# A nanobody against a COQ10 START domain protein

The target is a coenzyme Q-binding protein COQ10 START domain-containing protein from Gammaproteobacteria, possibly one domain of it.

Target sequence: MKIKKEVIILEDINKVFKIINTVENYKNFVPYCNDSFITENSDGTIKGTLKFNLKGFDVTFTTNNSSKHNENINMVLSEGPFKNLEGSFDFKQIKDSTNINFTLDYSVTNPLIDTILDKSMQKIANILIEALINECKR

Starting nanobody: QVQLQESGGGLVQAGGSLRLSCAASGNTFGLFIMGWYRQAPGKEREFVAAINFEGDTAYADSVKGRFTISRDNAKNTVYLQMNSLKPEDTAVYYCASDLGKYWGQGTQVTVSS

Predicted starting complex, target first:
Amino acid sequence: MKIKKEVIILEDINKVFKIINTVENYKNFVPYCNDSFITENSDGTIKGTLKFNLKGFDVTFTTNNSSKHNENINMVLSEGPFKNLEGSFDFKQIKDSTNINFTLDYSVTNPLIDTILDKSMQKIANILIEALINECKR
Amino acid sequence: QVQLQESGGGLVQAGGSLRLSCAASGNTFGLFIMGWYRQAPGKEREFVAAINFEGDTAYADSVKGRFTISRDNAKNTVYLQMNSLKPEDTAVYYCASDLGKYWGQGTQVTVSS
């Protein structure tokens, strides 16, 4: 399963990258996100954790994150409800704007639940991307 | 950690109904997708039904139209309403969370002819 979003934001790439890469602030502007924080792995890489309360149920995503300043952020699921989940943000400055490519790639073992999983992931991804765009424009 | 506790199993005559319950307790991380699976003697565990946090459902072909999965967010509970039961529905029924990350202990359902 794969989600792809391309967005152009009329803001400087330094601002856009900083907002998206500052995962610990997501609880302040992402709907249904009641906690967000980072922890450092022993090798210096970063884990990001987002906690959502969706219709009275808690969902937690923890990813190992790596980034290259103003170029990309890569996320690999370490804890959460999936067998495999990988995400990326790719940034490019275009004149006065920032182009962002978001991809989310995940797999499940049972095709009978693929449809309800895809619906769930599309909704969560849309909530997150919309919140990030709005925060970047503030 | 999430704890899952099934209840509602038992002996029922063919054509009858049962409602299984799965109560979730402890840290509720990972209740993103809840499901029911079953295992008959000598067979592999098979998927029965699943429900996501928005209430979208999926069913195995063998139970469509007879079984209904639902959830009660206030009680942290997922249900399986089983109607028009058949002897081939006889199995241990397991509640599972997060695509099999957490499992309950199982509840026996026996359908007599």

The site spans the target's strand and loop residues N53–V59, loop residues P81 and F82, and helical residues from L112 to I124. Numbering runs sequentially along each chain, without an antibody scheme. All structures and binding effects here are computed, not observed. Each step is compared with the parent sequence, the best design up to that point.

## Step 1: N52M+F53W

Predicted affinity decreases with this CDR2 pair. In the parent, N52 hydrogen-bonds to target S120 and the backbone of target I116, while F53 lies against target L54, S120 and I124. The variant has no reliable pose. Lost hydrogen bonds or the bulkier ring could be responsible.

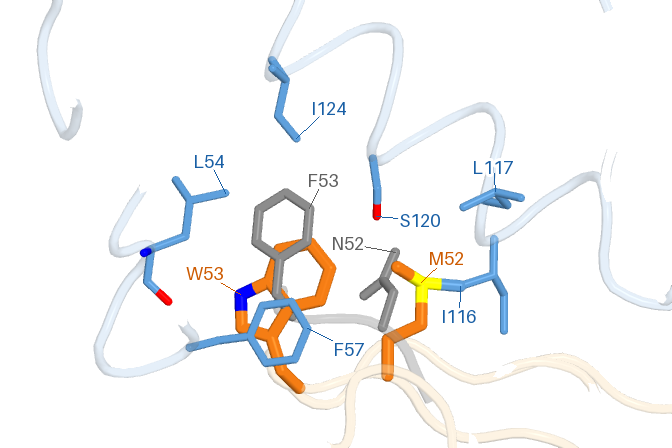
N52M+F53W near target L54, I116, S120 and I124, with old side chains gray, new ones orange and target residues blue. Throughout, dashed lines are the polar contacts of just the one model drawn; the discussion ignores those that don't recur across predictions.

## Step 2: L31G

This CDR1 replacement is computed to be favorable. Leucine rested on target F57, which glycine only grazes, and binder T28 and F29 lose their contacts with target D58 and T60. These losses do not explain the gain, though glycine may let the loop settle more easily. L31G enters the parent sequence.

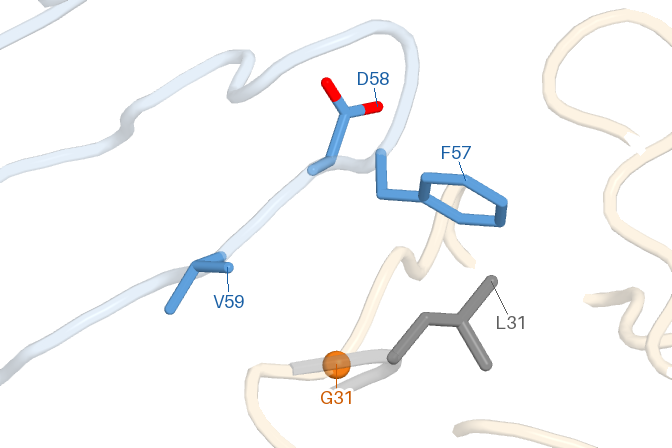
L31G beside target F57, D58 and V59.

## Step 3: F32T

Predicted affinity decreases sharply. The CDR1 phenylalanine covered a hydrophobic patch formed by target V59, P81, F82, M121 and I124. With threonine the binder cannot be placed reliably, suggesting that a small polar side chain suits this patch poorly.

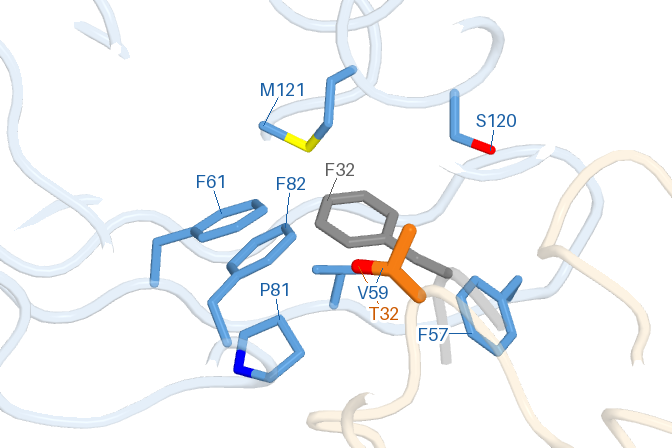
F32T near target V59, P81, F82 and M121.

## Step 4: N52F+E54Q

The pair is computed to be strongly unfavorable and yields no dependable pose. Phenylalanine cannot make the hydrogen bonds from binder N52 to the target helix, and neutral glutamine cannot keep the salt bridge from binder E54 to target K55. Their separate costs are unknown.

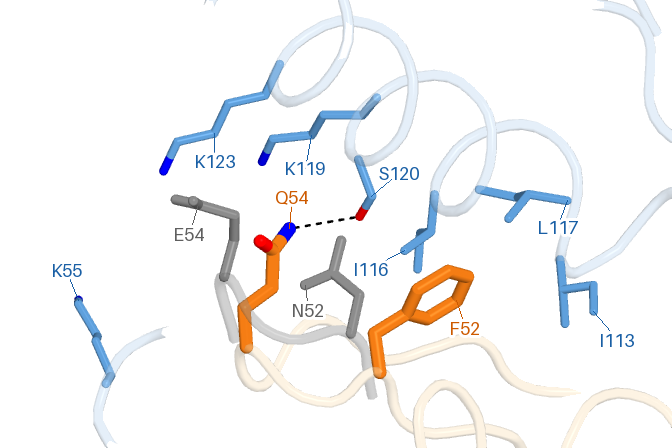
N52F+E54Q near target K55, I116 and S120.

## Step 5: I51R+N52E

Predicted affinity decreases. Binder R51, like the isoleucine before it, only brushes target I116. Binder E52 forms a salt bridge with target K123 but lacks both hydrogen bonds of asparagine, and binder E54 loses its bridge to target K55. The new charge pair and some added packing elsewhere apparently fail to compensate.

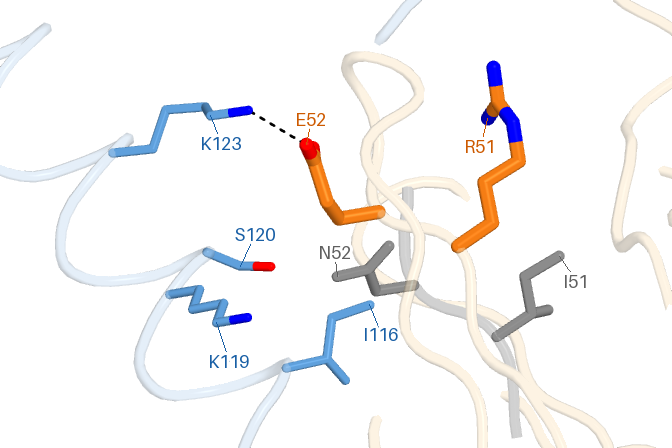
I51R+N52E near target I116, S120 and K123.

## Step 6: I51Y

Predicted affinity is essentially unchanged. Tyrosine reaches target F57, whereas isoleucine hardly met target I116, but framework N73 loses its packing against target K55. The two effects may cancel, and the parent keeps I51.

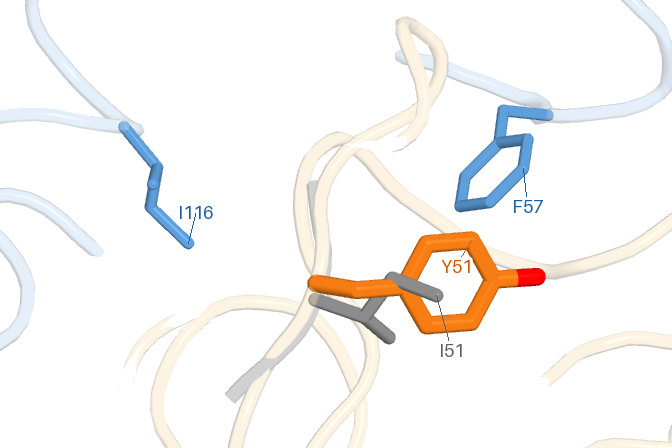
I51Y with target F57 and I116.

## Step 7: E54D

This replacement is computed to be neutral. Binder E54 pairs with target K55, and the shorter aspartate pairs with both target K55 and K123. The extra salt bridge may be worth little because water competes for surface charges. The parent is retained.

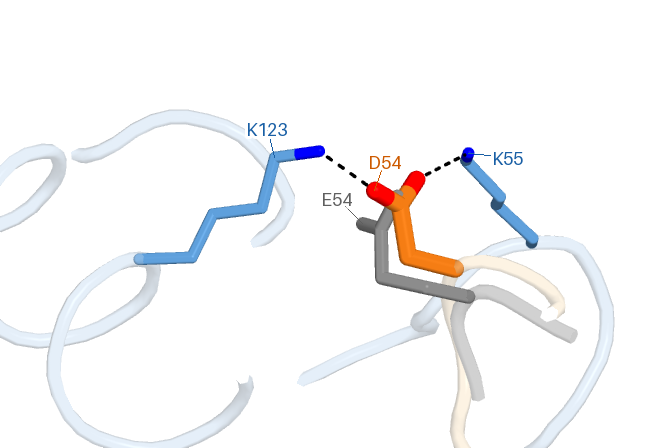
E54D with target K55 and K123.

## Step 8: T28R+M34V

Predicted affinity increases substantially. Neither original CDR1 residue had a persistent target contact. Now R28 packs against target D58 and forms a salt bridge with it, while V34 meets target F57. The backbone of binder F29 hydrogen-bonds to those of target G56 and D58, and that of binder G31 to target D58, as framework N73 lets go.

CDR1 thus pairs with the target's strand edge, a plausible source of the gain, although neither replacement can be credited alone. Both are carried forward.

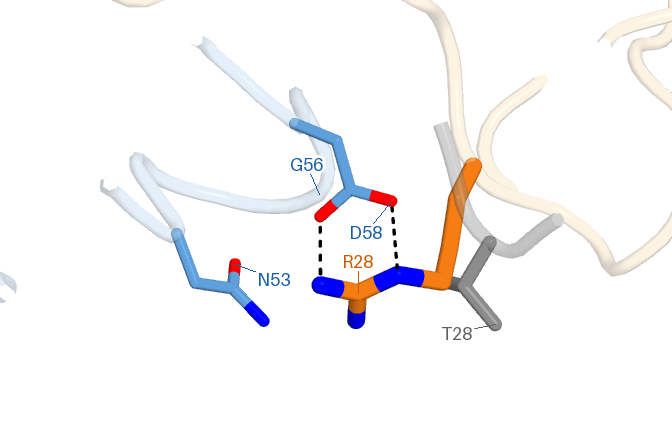
T28R near target N53, G56 and D58, with the old binder laid onto the new pose.

## Step 9: G31L+F32I

Together these are computed to be strongly unfavorable. Binder L31 keeps the backbone bond to target D58. Binder I32 still touches target V59 and F82 but shifts from the helix toward target F61 and P81. The binder's R28 salt bridge and both F29 backbone bonds vanish, so disturbed strand pairing is a likely cause.

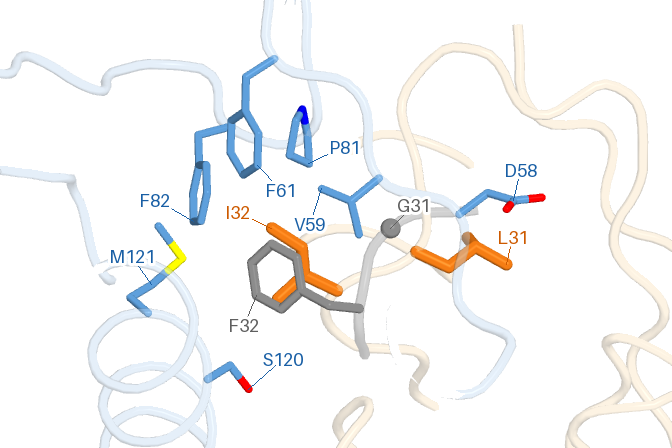
G31L+F32I near target D58, V59, F61, P81 and F82.

## Step 10: F29N+I33R

A large decrease in predicted affinity follows, and no reliable pose emerges. Binder F29 lay against target F57, and binder I33 against target I116 and L117. Both replacements bring polar groups to hydrophobic surfaces. Burying arginine could be especially costly, but its effect is not isolated.

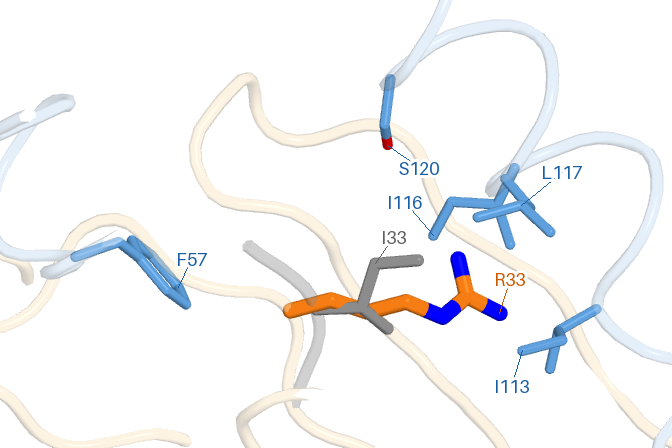
I33R near target F57, I116 and L117, with the variant laid onto the earlier design's pose.

## Step 11: G31L+L99A

Predicted affinity decreases markedly. Binder L31 packs against target F57 but lacks glycine's backbone bond to target D58, and binder F29 loses its bond to target G56. In CDR3, alanine gives up leucine's packing on target P81 and F82, making a backbone hydrogen bond to target T109 instead. Either replacement may contribute, though leucine at 31 again accompanies poorer strand pairing.

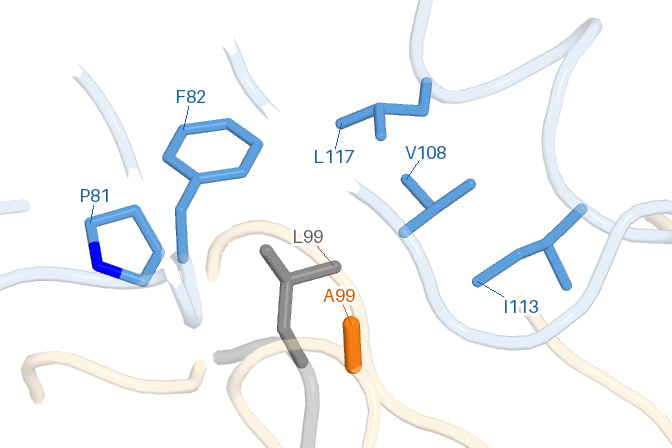
L99A near target P81, F82 and V108.

## Step 12: F32V+E54N

The combination is computed to be favorable. Binder V32 retains only target V59 and S120 from phenylalanine's broad set of contacts. Binder N54 loses the salt bridge to target K55 and scarcely reaches either K55 or K123. The contacts offer no explanation for the gain, but neither the ring nor the charge appears essential here. Both replacements join the parent sequence.

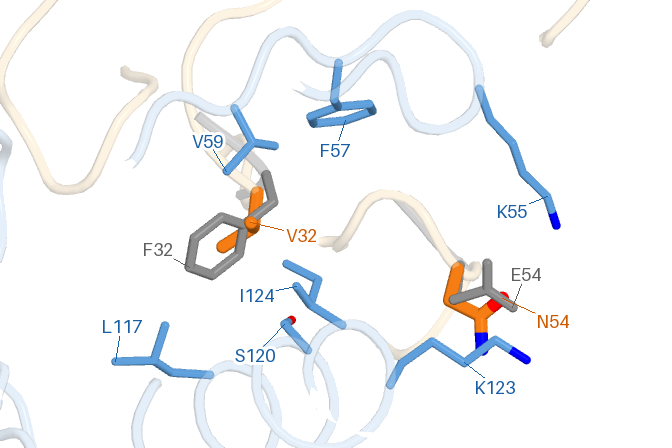
F32V+E54N near target K55, V59, S120 and K123.

## Step 13: F53Y

Predicted affinity decreases steeply. Binder F53 sits among target L54, F57, S120, K123 and I124. Tyrosine adds a hydrogen bond to the backbone of target S120 but loses contact with K123 and I124. Accommodating the hydroxyl probably displaces a well-fitted ring.

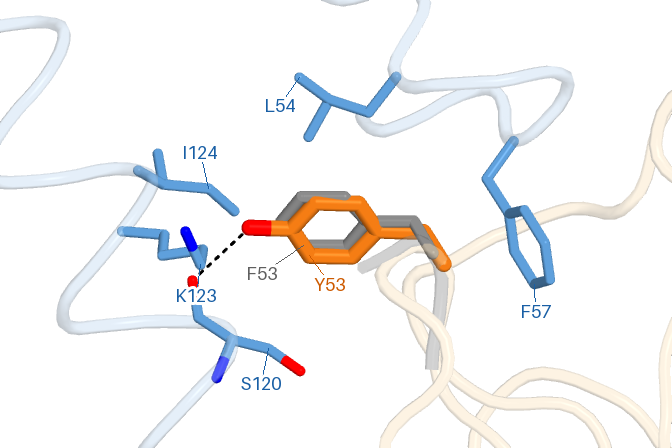
F53Y among target L54, F57, S120, K123 and I124.

## Step 14: R28S+V32T

This pair is computed to be unfavorable. Binder S28 hydrogen-bonds to target D58 but gives up the salt bridge and the contact with target N53. Binder T32 keeps target V59 and loses S120, while framework N76 loses its bond to the backbone of target G56. Lost charge pairing and added polarity at 32 are both plausible costs.

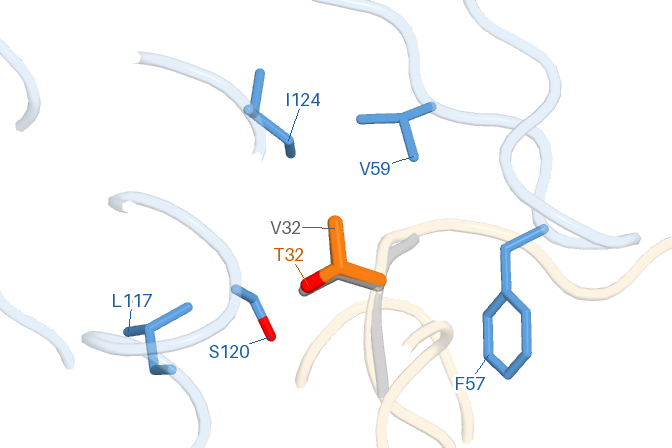
V32T near target F57, V59 and S120.

## Step 15: G30A

One added methyl group in CDR1 is computed to be strongly unfavorable. Glycine and alanine both barely reach target D58, so direct contacts explain little. Binder R28 gains contact with target G56, while framework N76 loses its hydrogen bond there. The loop may need a backbone shape that glycine adopts more readily.

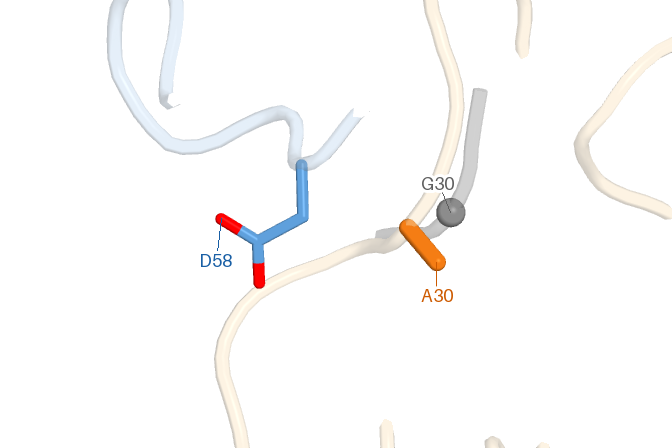
G30A beside target D58.

## The resulting design

The best design comes from step 12 and carries T28R+L31G+F32V+M34V+E54N. Its predicted affinity is much higher than at the start, and its interface is modelled with confidence.

Final sequence: QVQLQESGGGLVQAGGSLRLSCAASGNRFGGVIVGWYRQAPGKEREFVAAINFNGDTAYADSVKGRFTISRDNAKNTVYLQMNSLKPEDTAVYYCASDLGKYWGQGTQVTVSS

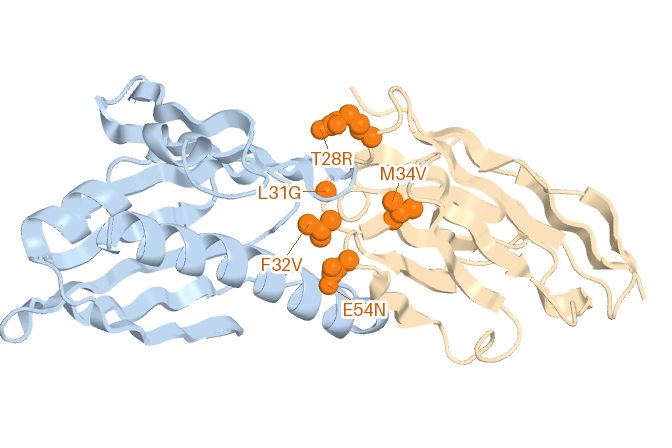
The whole final complex, with the target pale blue, the binder pale orange and side chains that differ from the start as orange spheres.

## What this target wants

The predictions favor a CDR1 that pairs its backbone with target G56 and D58, with glycine at binder positions 30 and 31 and arginine at 28 facing the aspartate. Hydrophobic side chains carry much of the remaining interface: binder F29 and V34 on target F57, V32 on target V59, I33 on target I116 and L117, and L99 on target P81 and F82. In CDR2, the predictions favor phenylalanine at 53 and asparagine at 52, which hydrogen-bonds to the target helix. Several of these preferences rest on paired replacements.

They disfavor side chains at binder 30 or 31, threonine at 32, a hydroxyl on the ring at 53, and probably polar residues at 29 and 33. Binder positions 51 and 54 appear more tolerant, and extra salt bridges to the target's lysines bring no evident predicted benefit.